# Editing a minibinder against catabolic 3-dehydroquinase 1

The target was catabolic 3-dehydroquinase 1.

Target sequence: MGKSILLINGPNLNLLGTREPQIYGSTTLADVEASCKAHAESLGATLATFQSNHEGAIIDRIQAARGNVDGIVINPGAFTHTSVAIRDALLGVGIPFIELHVSNVHAREPWRHHSYFSDKAAGIIVGLGVYGYKVAVEHVALNFKERAIL

Starting binder: GDDDGDRTIPRLLFLDYDDDDDDDDYRTVIAIFRNDDDDDDGYTARLYVVPKEELGRVLPRLPRLRPERVVRGKSLEEAVREGLRLWHEFRRSR

A model of the two together, with the target as the first chain:
């Protein structure tokens, strides 16, 4: 039985690859999801994906993962800097997660430097572009423990 | 314009194993810098060991700190892969 991984993308990440390609490249979110699913499968894992602009939908999806997912990769978008609610959802389900950002948030506006997730994340990946998704998924597949079945 | 900050602000990987977080007060960090030479568009991955409680204060100082290990890559992906290899070797040797 391989690991089950959930990839969550927050607000506006559905626009990846179609806006500001000089900054973020031309790879779409659909491209990222397909590539990461194939990569997870090559490692004996499975990947489910979810994107929403709605805080509550992300919370509900995290709650639905309880007991069914070994690790979460989350790019929370702007909710990184504002959402205690998503943070509490992640802590409440007890699933280890990797916080991911496509751009280097530390090279941008000062208010992007604070994260409600970083102190509890099992990993943080910043500024690797879309390659960061593959790195995060691979790390979960290879290094996270499978959920307890006792 | 020209943003010299990009060369001094690293791309960061902070990765932990799921099962050993409470016993380790330190985090092993891979920081990836673009090389300074205009003729060299490659990357350098630097491995640091940082107290978890000081992580936020250390980030802006990473360019001035001496890393535990250094590797180079001709591309971002190569530098990340080499950095992760160092990370695994370093943690195994601790």
């Amino acid at each position: 039985m391989g690991k089950s991984i959930l990839l969550i993308n927050g607000p506006n990440l559905n626009l990846l690859g179609t806006r500001e390609p000089q900054i973020y490249g031309s790879t779409t979110l659909a491209d990222v999801e397909a590539s990461c699913k194939a990569h997870a499968e090559s490692l004996g894992a499975t990947l489910a994906t979810f994107q929403s602009n709605h805080e509550g939908a992300i919370i509900d999806r995290i709650q639905a993962a309880r007991g069914n997912v070994d690790g979460i990769v989350i790019n929370p978008g702007a909710f990184t800097h504002t959402s205690v609610a998503i943070r509490d959802a992640l802590l409440g389900v007890g699933i280890p997660f990797i916080e991911l950002h496509v751009s280097n948030v530390h090279a941008r506006e000062p208010w992007r430097h604070h994260s409600y997730f970083s102190d509890k994340a099992a990993g943080i990946i910043v500024g690797l572009g879309v390659y960061g998704y593959k790195v995060a998924v691979e790390h979960v597949a290879l290094n996270f423990k499978e959920r307890a079945i006792l | 314009g020209d943003d010299d900050g990009d060369r001094t602000i690293p791309r960061l990987l902070f990765l932990d194993y799921d099962d050993d977080d409470d016993d380790d007060d330190y985090r092993t960090v891979i920081a990836i810098f673009r090389n300074d030479d205009d003729d060299d568009d490659g990357y350098t991955a630097r491995l640091y060991v940082v107290p978890k409680e000081e992580l936020g204060r250390v980030l802006p100082r990473l360019p001035r700190l001496r890393p535990e290990r250094v590797v180079r890559g001709k591309s971002l992906e190569e530098a990340v892969r080499e950095g992760l290899r160092l990370w695994h070797e370093f943690r195994r040797s601790r």

All structures and outcomes here were computed predictions, not measurements.

## 1. Design with F14M and R91N

Binder Phe14, in strand 1, lay against target Ile124 and shared a backbone hydrogen bond with it. Arg91, in binder helix 3, had no lasting contact. The predicted consequence of F14M and R91N was stronger binding, and this became the running best.

Met14 kept both interactions, while Asn91 stayed clear. Binder Ile9, Leu13 and Arg27 gained contacts with target Asn104, Ile125 and Ser118, respectively. Flexible methionine may have let the strand settle, though neither edit was tested alone.

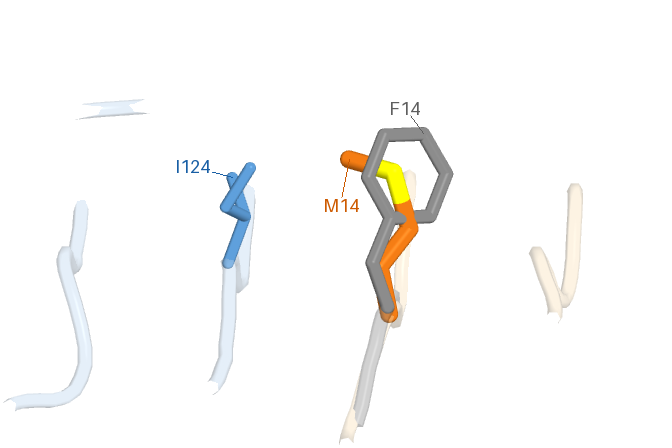
F14M beside target Ile124, with the old side chain gray, the new one orange and target residues blue. Dashes in these pictures mark polar contacts in a single prediction; the text counts only contacts that most of the models share.

## 2. Design with L76G and E77G

In binder helix 3, Leu76 rested on target Leu128 and Glu77 on target Tyr131. The L76G/E77G variant was predicted to be a far worse binder than the running best, and was dropped.

Gly76 lost contact and Gly77 only grazed Tyr131. Adjacent glycines probably both uncovered this hydrophobic patch and destabilized the helix.

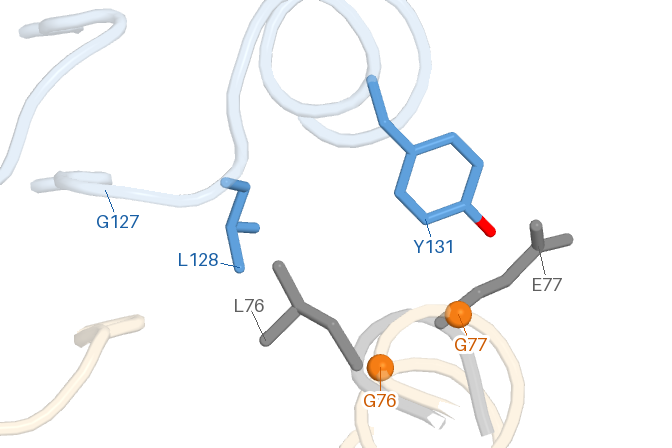
L76G and E77G near target Gly127, Leu128 and Tyr131.

## 3. Design with K52G and E77D

Lys52, in binder helix 2, made no regular contact, while Glu77 leaned on target Tyr131. The modelled grip of the K52G/E77D variant loosened, so it was set aside.

Asp77 still met Tyr131 and Gly52 touched nothing, so the contacts did not explain the loss. Both new residues generally suit helices less well than those they replaced.

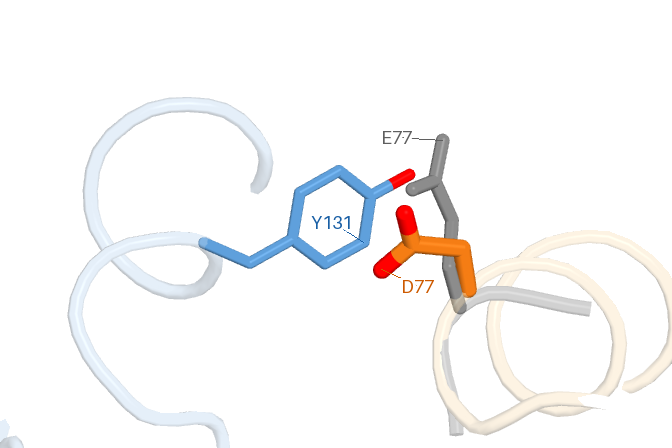
E77D beside target Tyr131.

## 4. Design with P10L and K52W

The backbone of binder Pro10, in the loop before strand 1, hydrogen-bonded to target Asn104; binder Lys52 stood clear. With P10L and K52W, the binder was a much weaker predicted hit than the running best, and was not kept.

Trp52 reached target Ser118 and Asp119, but Leu10 lost the hydrogen bond, and binder Ile9 let go of target Asn104, His106 and Ala107. Proline's rigidity may have held this loop in place, although the bulky tryptophan could also have interfered.

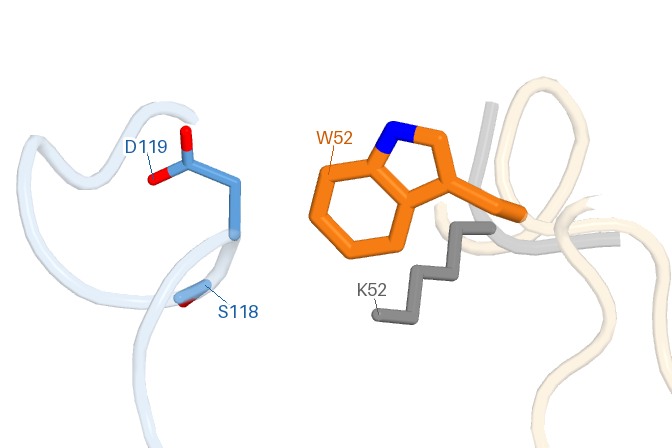
K52W near target Ser118 and Asp119, with the old binder laid onto the new pose.

## 5. Design with L15A and K52L

Leu15, in binder strand 1, nestled against target Ile125 and His139, whereas binder Lys52 had no partner. The computed consequence of L15A and K52L was greatly weakened binding, and both were discarded.

Ala15 merely brushed target Ala122 and Gly123, as Leu52 did Asp119. The binder shifted, and its Ile9 and Arg11 lost hydrogen bonds. Alanine was probably too small to fill the space leucine left.

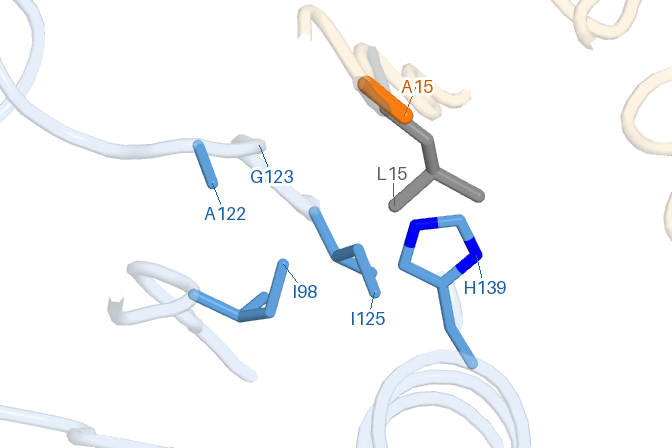
L15A among target Ile98, Ala122, Gly123, Ile125 and His139.

## 6. Design with L55R

Leu55, in binder helix 2, did not consistently reach the target. The L55R variant was expected to bind about as well as the running best, which stayed in place.

Arg55 hydrogen-bonded to the backbone of target Ala121, while binder Arg27 lost its bond to target Ser118. One polar contact may simply have offset the other.

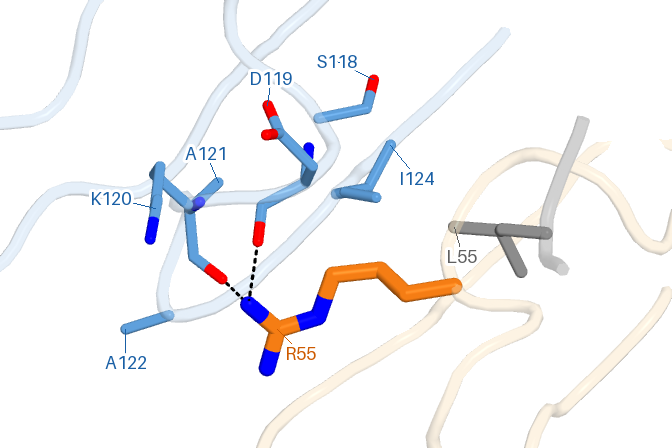
L55R near target Ser118 through Ala122 and Ile124.

## 7. Design with D16Y and Y17N

Asp16, ending binder strand 1, touched target Ala122 and used its backbone to hydrogen-bond with Ala122 and His139. Binder Tyr17, in the next loop, rested on target Asn143. The predicted grip of the D16Y/Y17N variant neither tightened nor loosened, and it was not adopted.

Tyr16 preserved those interactions, plausibly because they needed little from the side chain. Asn17 only skimmed His139 and Asn143, and binder Arg27 lost its bonds to target Ser118 and Ala121, suggesting that these peripheral contacts were dispensable.

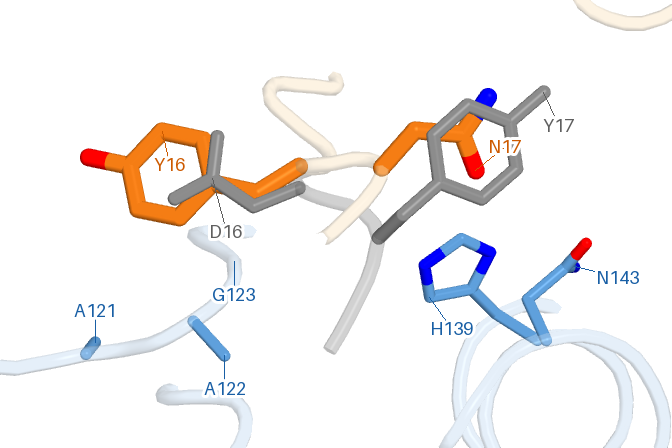
D16Y and Y17N near target Ala122, His139 and Asn143.

## 8. Design with L13M and L59K

Binder Leu13, in strand 1, contacted target Ile125, and binder Leu59, in helix 2, contacted target His106. With L13M and L59K, the binder was a comparable predicted hit to the running best, which was retained.

Met13 lay against target Leu128 instead, and Lys59 added a hydrogen bond to His106. Binder Asp16 and Arg27 each gave up a contact. Methionine probably offered a similar hydrophobic surface to leucine.

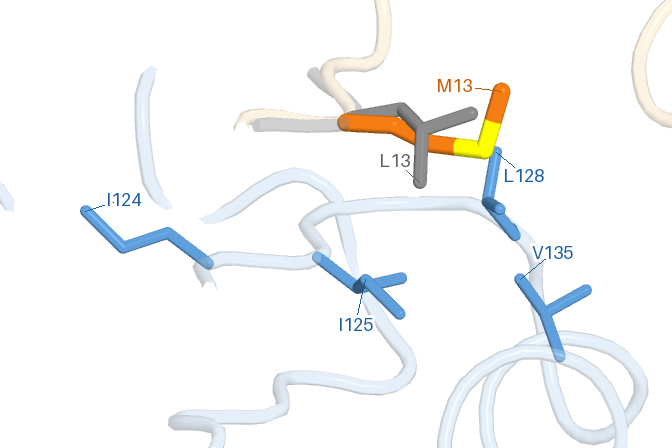
L13M among target Ile124, Ile125, Leu128 and Val135.

## 9. Design with L15F

Binder Leu15 sat between the target's strand residue Ile125 and helix residue His139. The predicted consequence of L15F was strengthened binding, making this the new running best.

Phe15 kept both partners and also reached target Ile98 and Gly123. The ring likely filled the hollow more completely, helped by glycine's lack of a side chain. This agreed with the loss when alanine stood here in design 5.

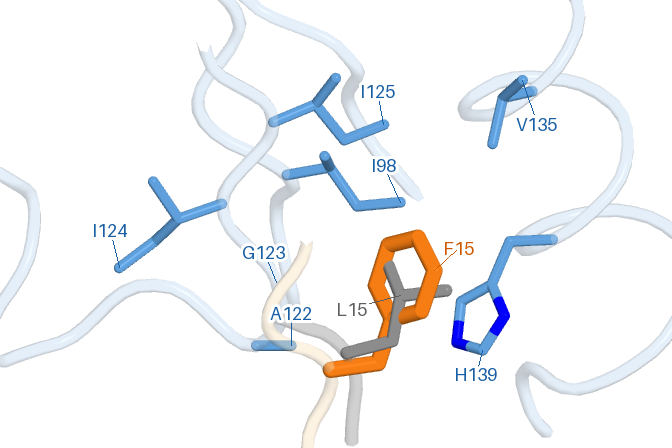
L15F among target Ile98, Gly123, Ile125, Val135 and His139.

## 10. Design with I9T

Ile9, in the binder's opening loop, touched target His106 and Ala107, and its backbone bonded to target Asn104. The I9T variant was modelled to be about as good a binder as the running best, and was not carried forward.

Thr9 kept all three interactions, perhaps because it branches as isoleucine does. Binder Trp87 gained contact with target His139, while binder Phe15 lost target Ile98.

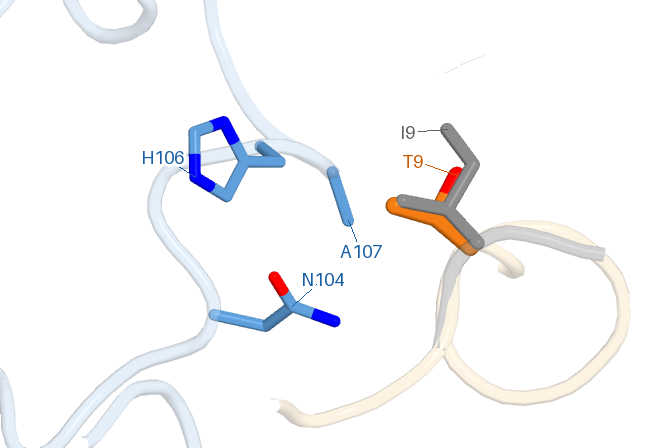
I9T beside target Asn104, His106 and Ala107.

## 11. Design with D16P and V71A

Binder Asp16 touched target Ala122 and shared a backbone hydrogen bond with it. Val71, in binder strand 4, lay off the interface. The computed grip of the D16P/V71A variant tightened, and it became the running best.

Pro16 still touched Ala122 but lost the bond, as proline has no amide hydrogen to donate; Ala71 made no contact. The binder repositioned, bringing its Lys52, Val80 and Trp87 onto target Asp119, Val135 and His139, respectively, while its Ile9 and Phe15 shed some contacts. Better seating of helix 3 may have outweighed those losses, but neither edit could be credited alone.

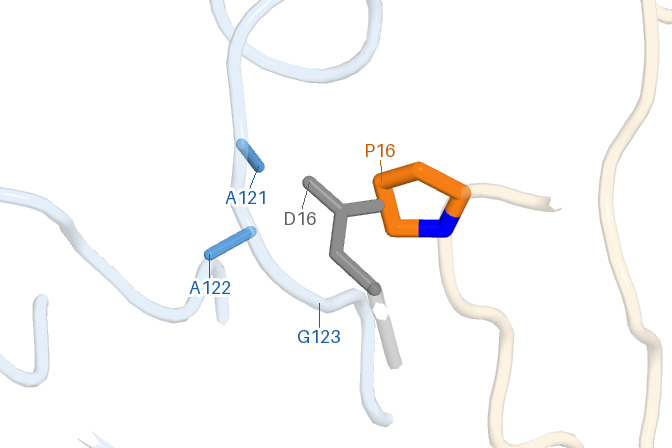
D16P beside target Ala121, Ala122 and Gly123.

## 12. Design with L59I

Leu59, in binder helix 2, leaned on target His106. With L59I, the binder was predicted to be a similar hit to the running best, so the edit was left behind.

Ile59 held the same contact, as might be expected of leucine's isomer. Binder Ile9 regained target Asn104 and His106, while binder Leu12 lost its packing with target Val126.

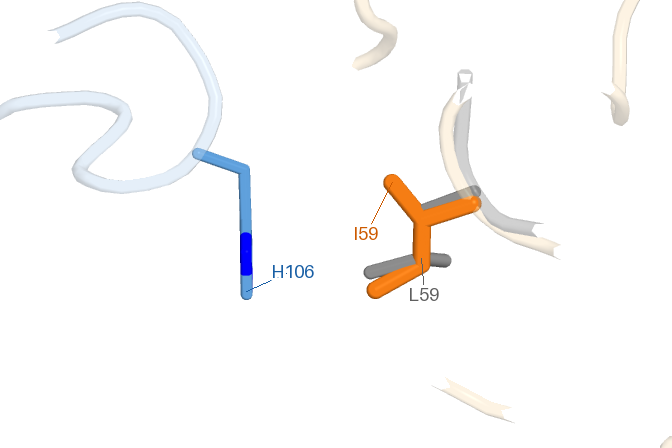
L59I beside target His106.

## 13. Design with I9E and L13Y

Binder Ile9 met target Ala107, and binder Leu13 lay across target Ile125 and Leu128. The modelled consequence of I9E and L13Y was sharply weakened binding, and the running best stood.

Both new side chains made only glancing contact. The binder moved, its Tyr17 finding target Ala122 and Phe144 while its Phe15 and Lys52 lost partners. Tyrosine may have been too bulky where leucine and methionine fitted, though the charge on Glu9 could also have contributed.

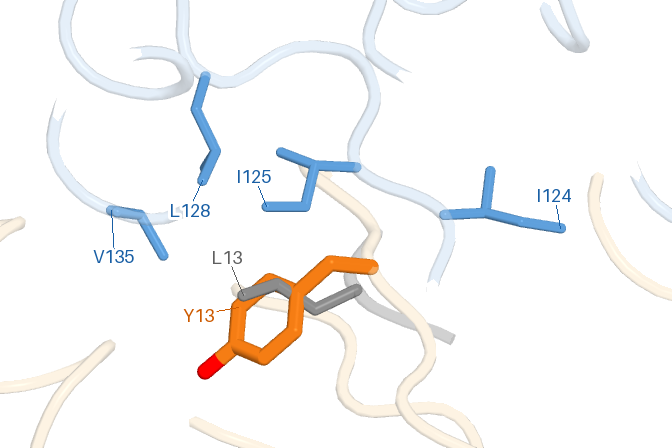
L13Y among target Ile124, Ile125, Leu128 and Val135.

## 14. Design with R11Y and Y26H

Arg11, in binder strand 1, lay along target Gly127 and Leu128 and hydrogen-bonded to the Gly127 backbone. Tyr26, in binder strand 2, had no persistent contact. The R11Y/Y26H variant was a worse predicted binder than the running best, and was dropped.

Tyr11 kept the packing but not the bond, and His26 stayed clear. Binder Ile9, Leu12 and Leu13 each lost a contact, suggesting that this end of the strand had loosened.

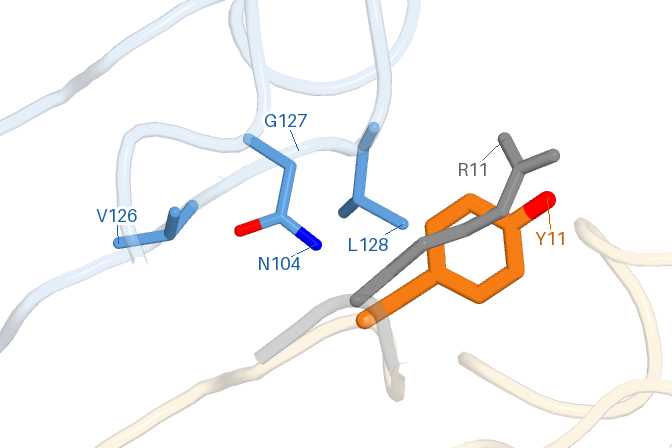
R11Y near target Asn104, Val126, Gly127 and Leu128.

## 15. Design with P10D and G56V

Binder Pro10 made its backbone bond to target Asn104, while Gly56, in binder helix 2, stood apart from the target. The predicted grip of the P10D/G56V variant loosened greatly, and neither edit was kept.

Asp10 lost the bond and Val56 found no partner. The binder shifted, losing contacts from its Ile9 and Leu12. The resemblance to design 4 pointed to proline shaping this loop, although both replacements came with a second edit.

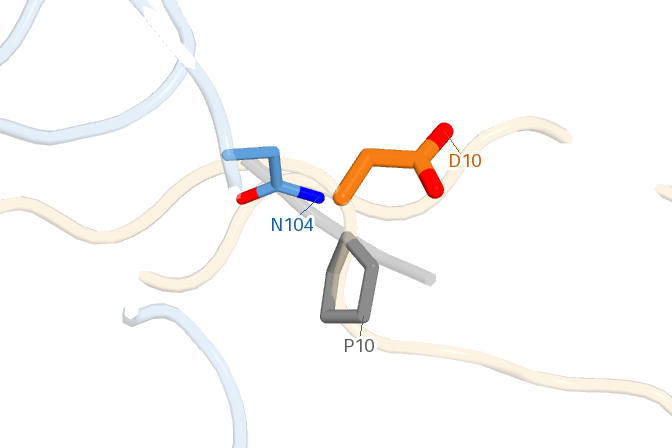
P10D beside target Asn104.

## 16. Design with L13E and E77A

Binder Leu13 covered target Ile125 and Leu128, and binder Glu77 rested on target Tyr131. With L13E and E77A, the binder was a weaker computed hit than the running best, and was set aside.

Ala77 still touched Tyr131, but strand 1 slid. Glu13 now paired through its backbone with target Ile124, and binder Arg11 with target Val126, while the bonds to target Asn104 and Gly127 vanished. A charge on this hydrophobic patch may have forced the new alignment.

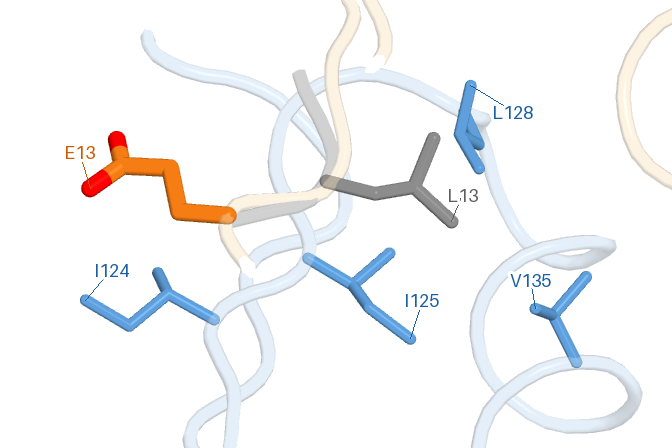
L13E among target Ile124, Ile125, Leu128 and Val135.

## 17. Design with R11H and D19P

Binder Arg11 bonded to target Gly127 and lay against both it and Leu128. Asp19, in a binder loop, had no stable contact. The expected consequence of R11H and D19P was much weaker binding, so the running best remained.

His11 kept the bond and the Leu128 contact but no longer lay against Gly127; Pro19 touched nothing. Binder Leu13 and Lys52 also lost contacts. The bond alone was apparently insufficient, though proline may have strained its loop.

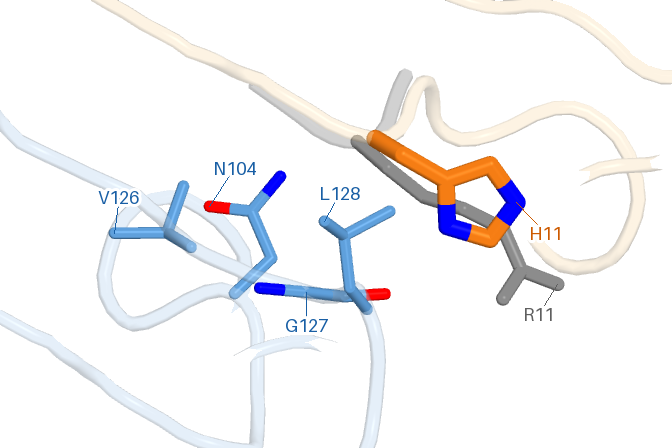
R11H near target Asn104, Val126, Gly127 and Leu128.

## 18. Design with R11Y

Here only binder Arg11, the partner of target Gly127 and Leu128, was changed. The R11Y variant was predicted to bind worse than the running best, and was not kept.

Tyr11 again packed without the hydrogen bond, and binder Leu12 slipped off target Val126. R11Y alone could therefore account for design 14. Arginine probably suited this site by combining a long, flexible chain with hydrogen-bond donors, which neither ring fully reproduced.

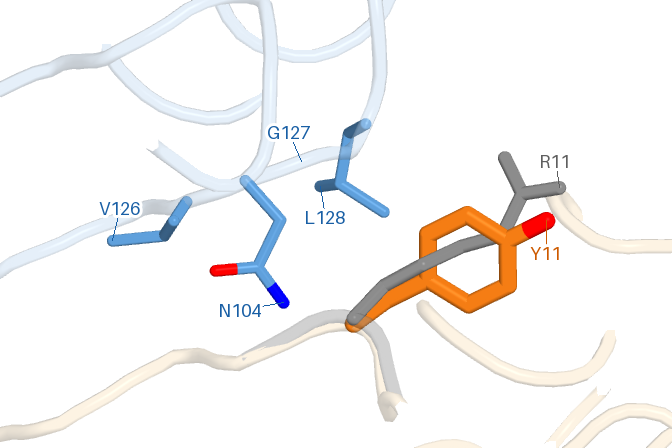
R11Y, as a single edit, near target Asn104, Val126, Gly127 and Leu128.

## What this target wants from a binder

Design 11 was the overall best, carrying F14M, L15F, D16P, V71A and R91N. Its interface was confidently modelled, and its predicted binding was far better than the start's.

Final binder: GDDDGDRTIPRLLMFPYDDDDDDDDYRTVIAIFRNDDDDDDGYTARLYVVPKEELGRVLPRLPRLRPERVARGKSLEEAVREGLRLWHEFNRSR

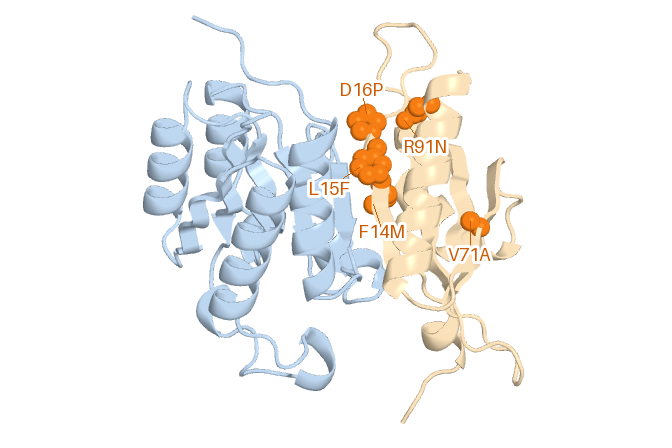
The final complex, with the target pale blue, the binder pale orange and side chains that differ from the start as orange spheres.

The predictions favored a binder strand running along the target's strand, with binder Leu12 and Met14 backbone-bonded to target Val126 and Ile124. Binder position 15 was best as a large hydrophobic ring beside target Gly123 and His139, and position 13 as leucine or methionine near target Ile125 and Leu128. Arginine was preferred at binder position 11, against target Gly127, and proline at 10, beside target Asn104. Binder helix 3 supported the strand, with Glu77, Val80 and Trp87 covering target Leu128, Tyr131, Val135 and His139.

The edges were more forgiving: the binder accepted threonine at 9, tyrosine or proline at 16, and isoleucine or lysine at 59, while extra hydrogen bonds from helix 2 brought no predicted gain. The predictions disfavored tyrosine at 11 and, on evidence from paired edits, histidine at 11, replacing Pro10, tyrosine or glutamate at 13, alanine at 15, and glycines at 76 and 77.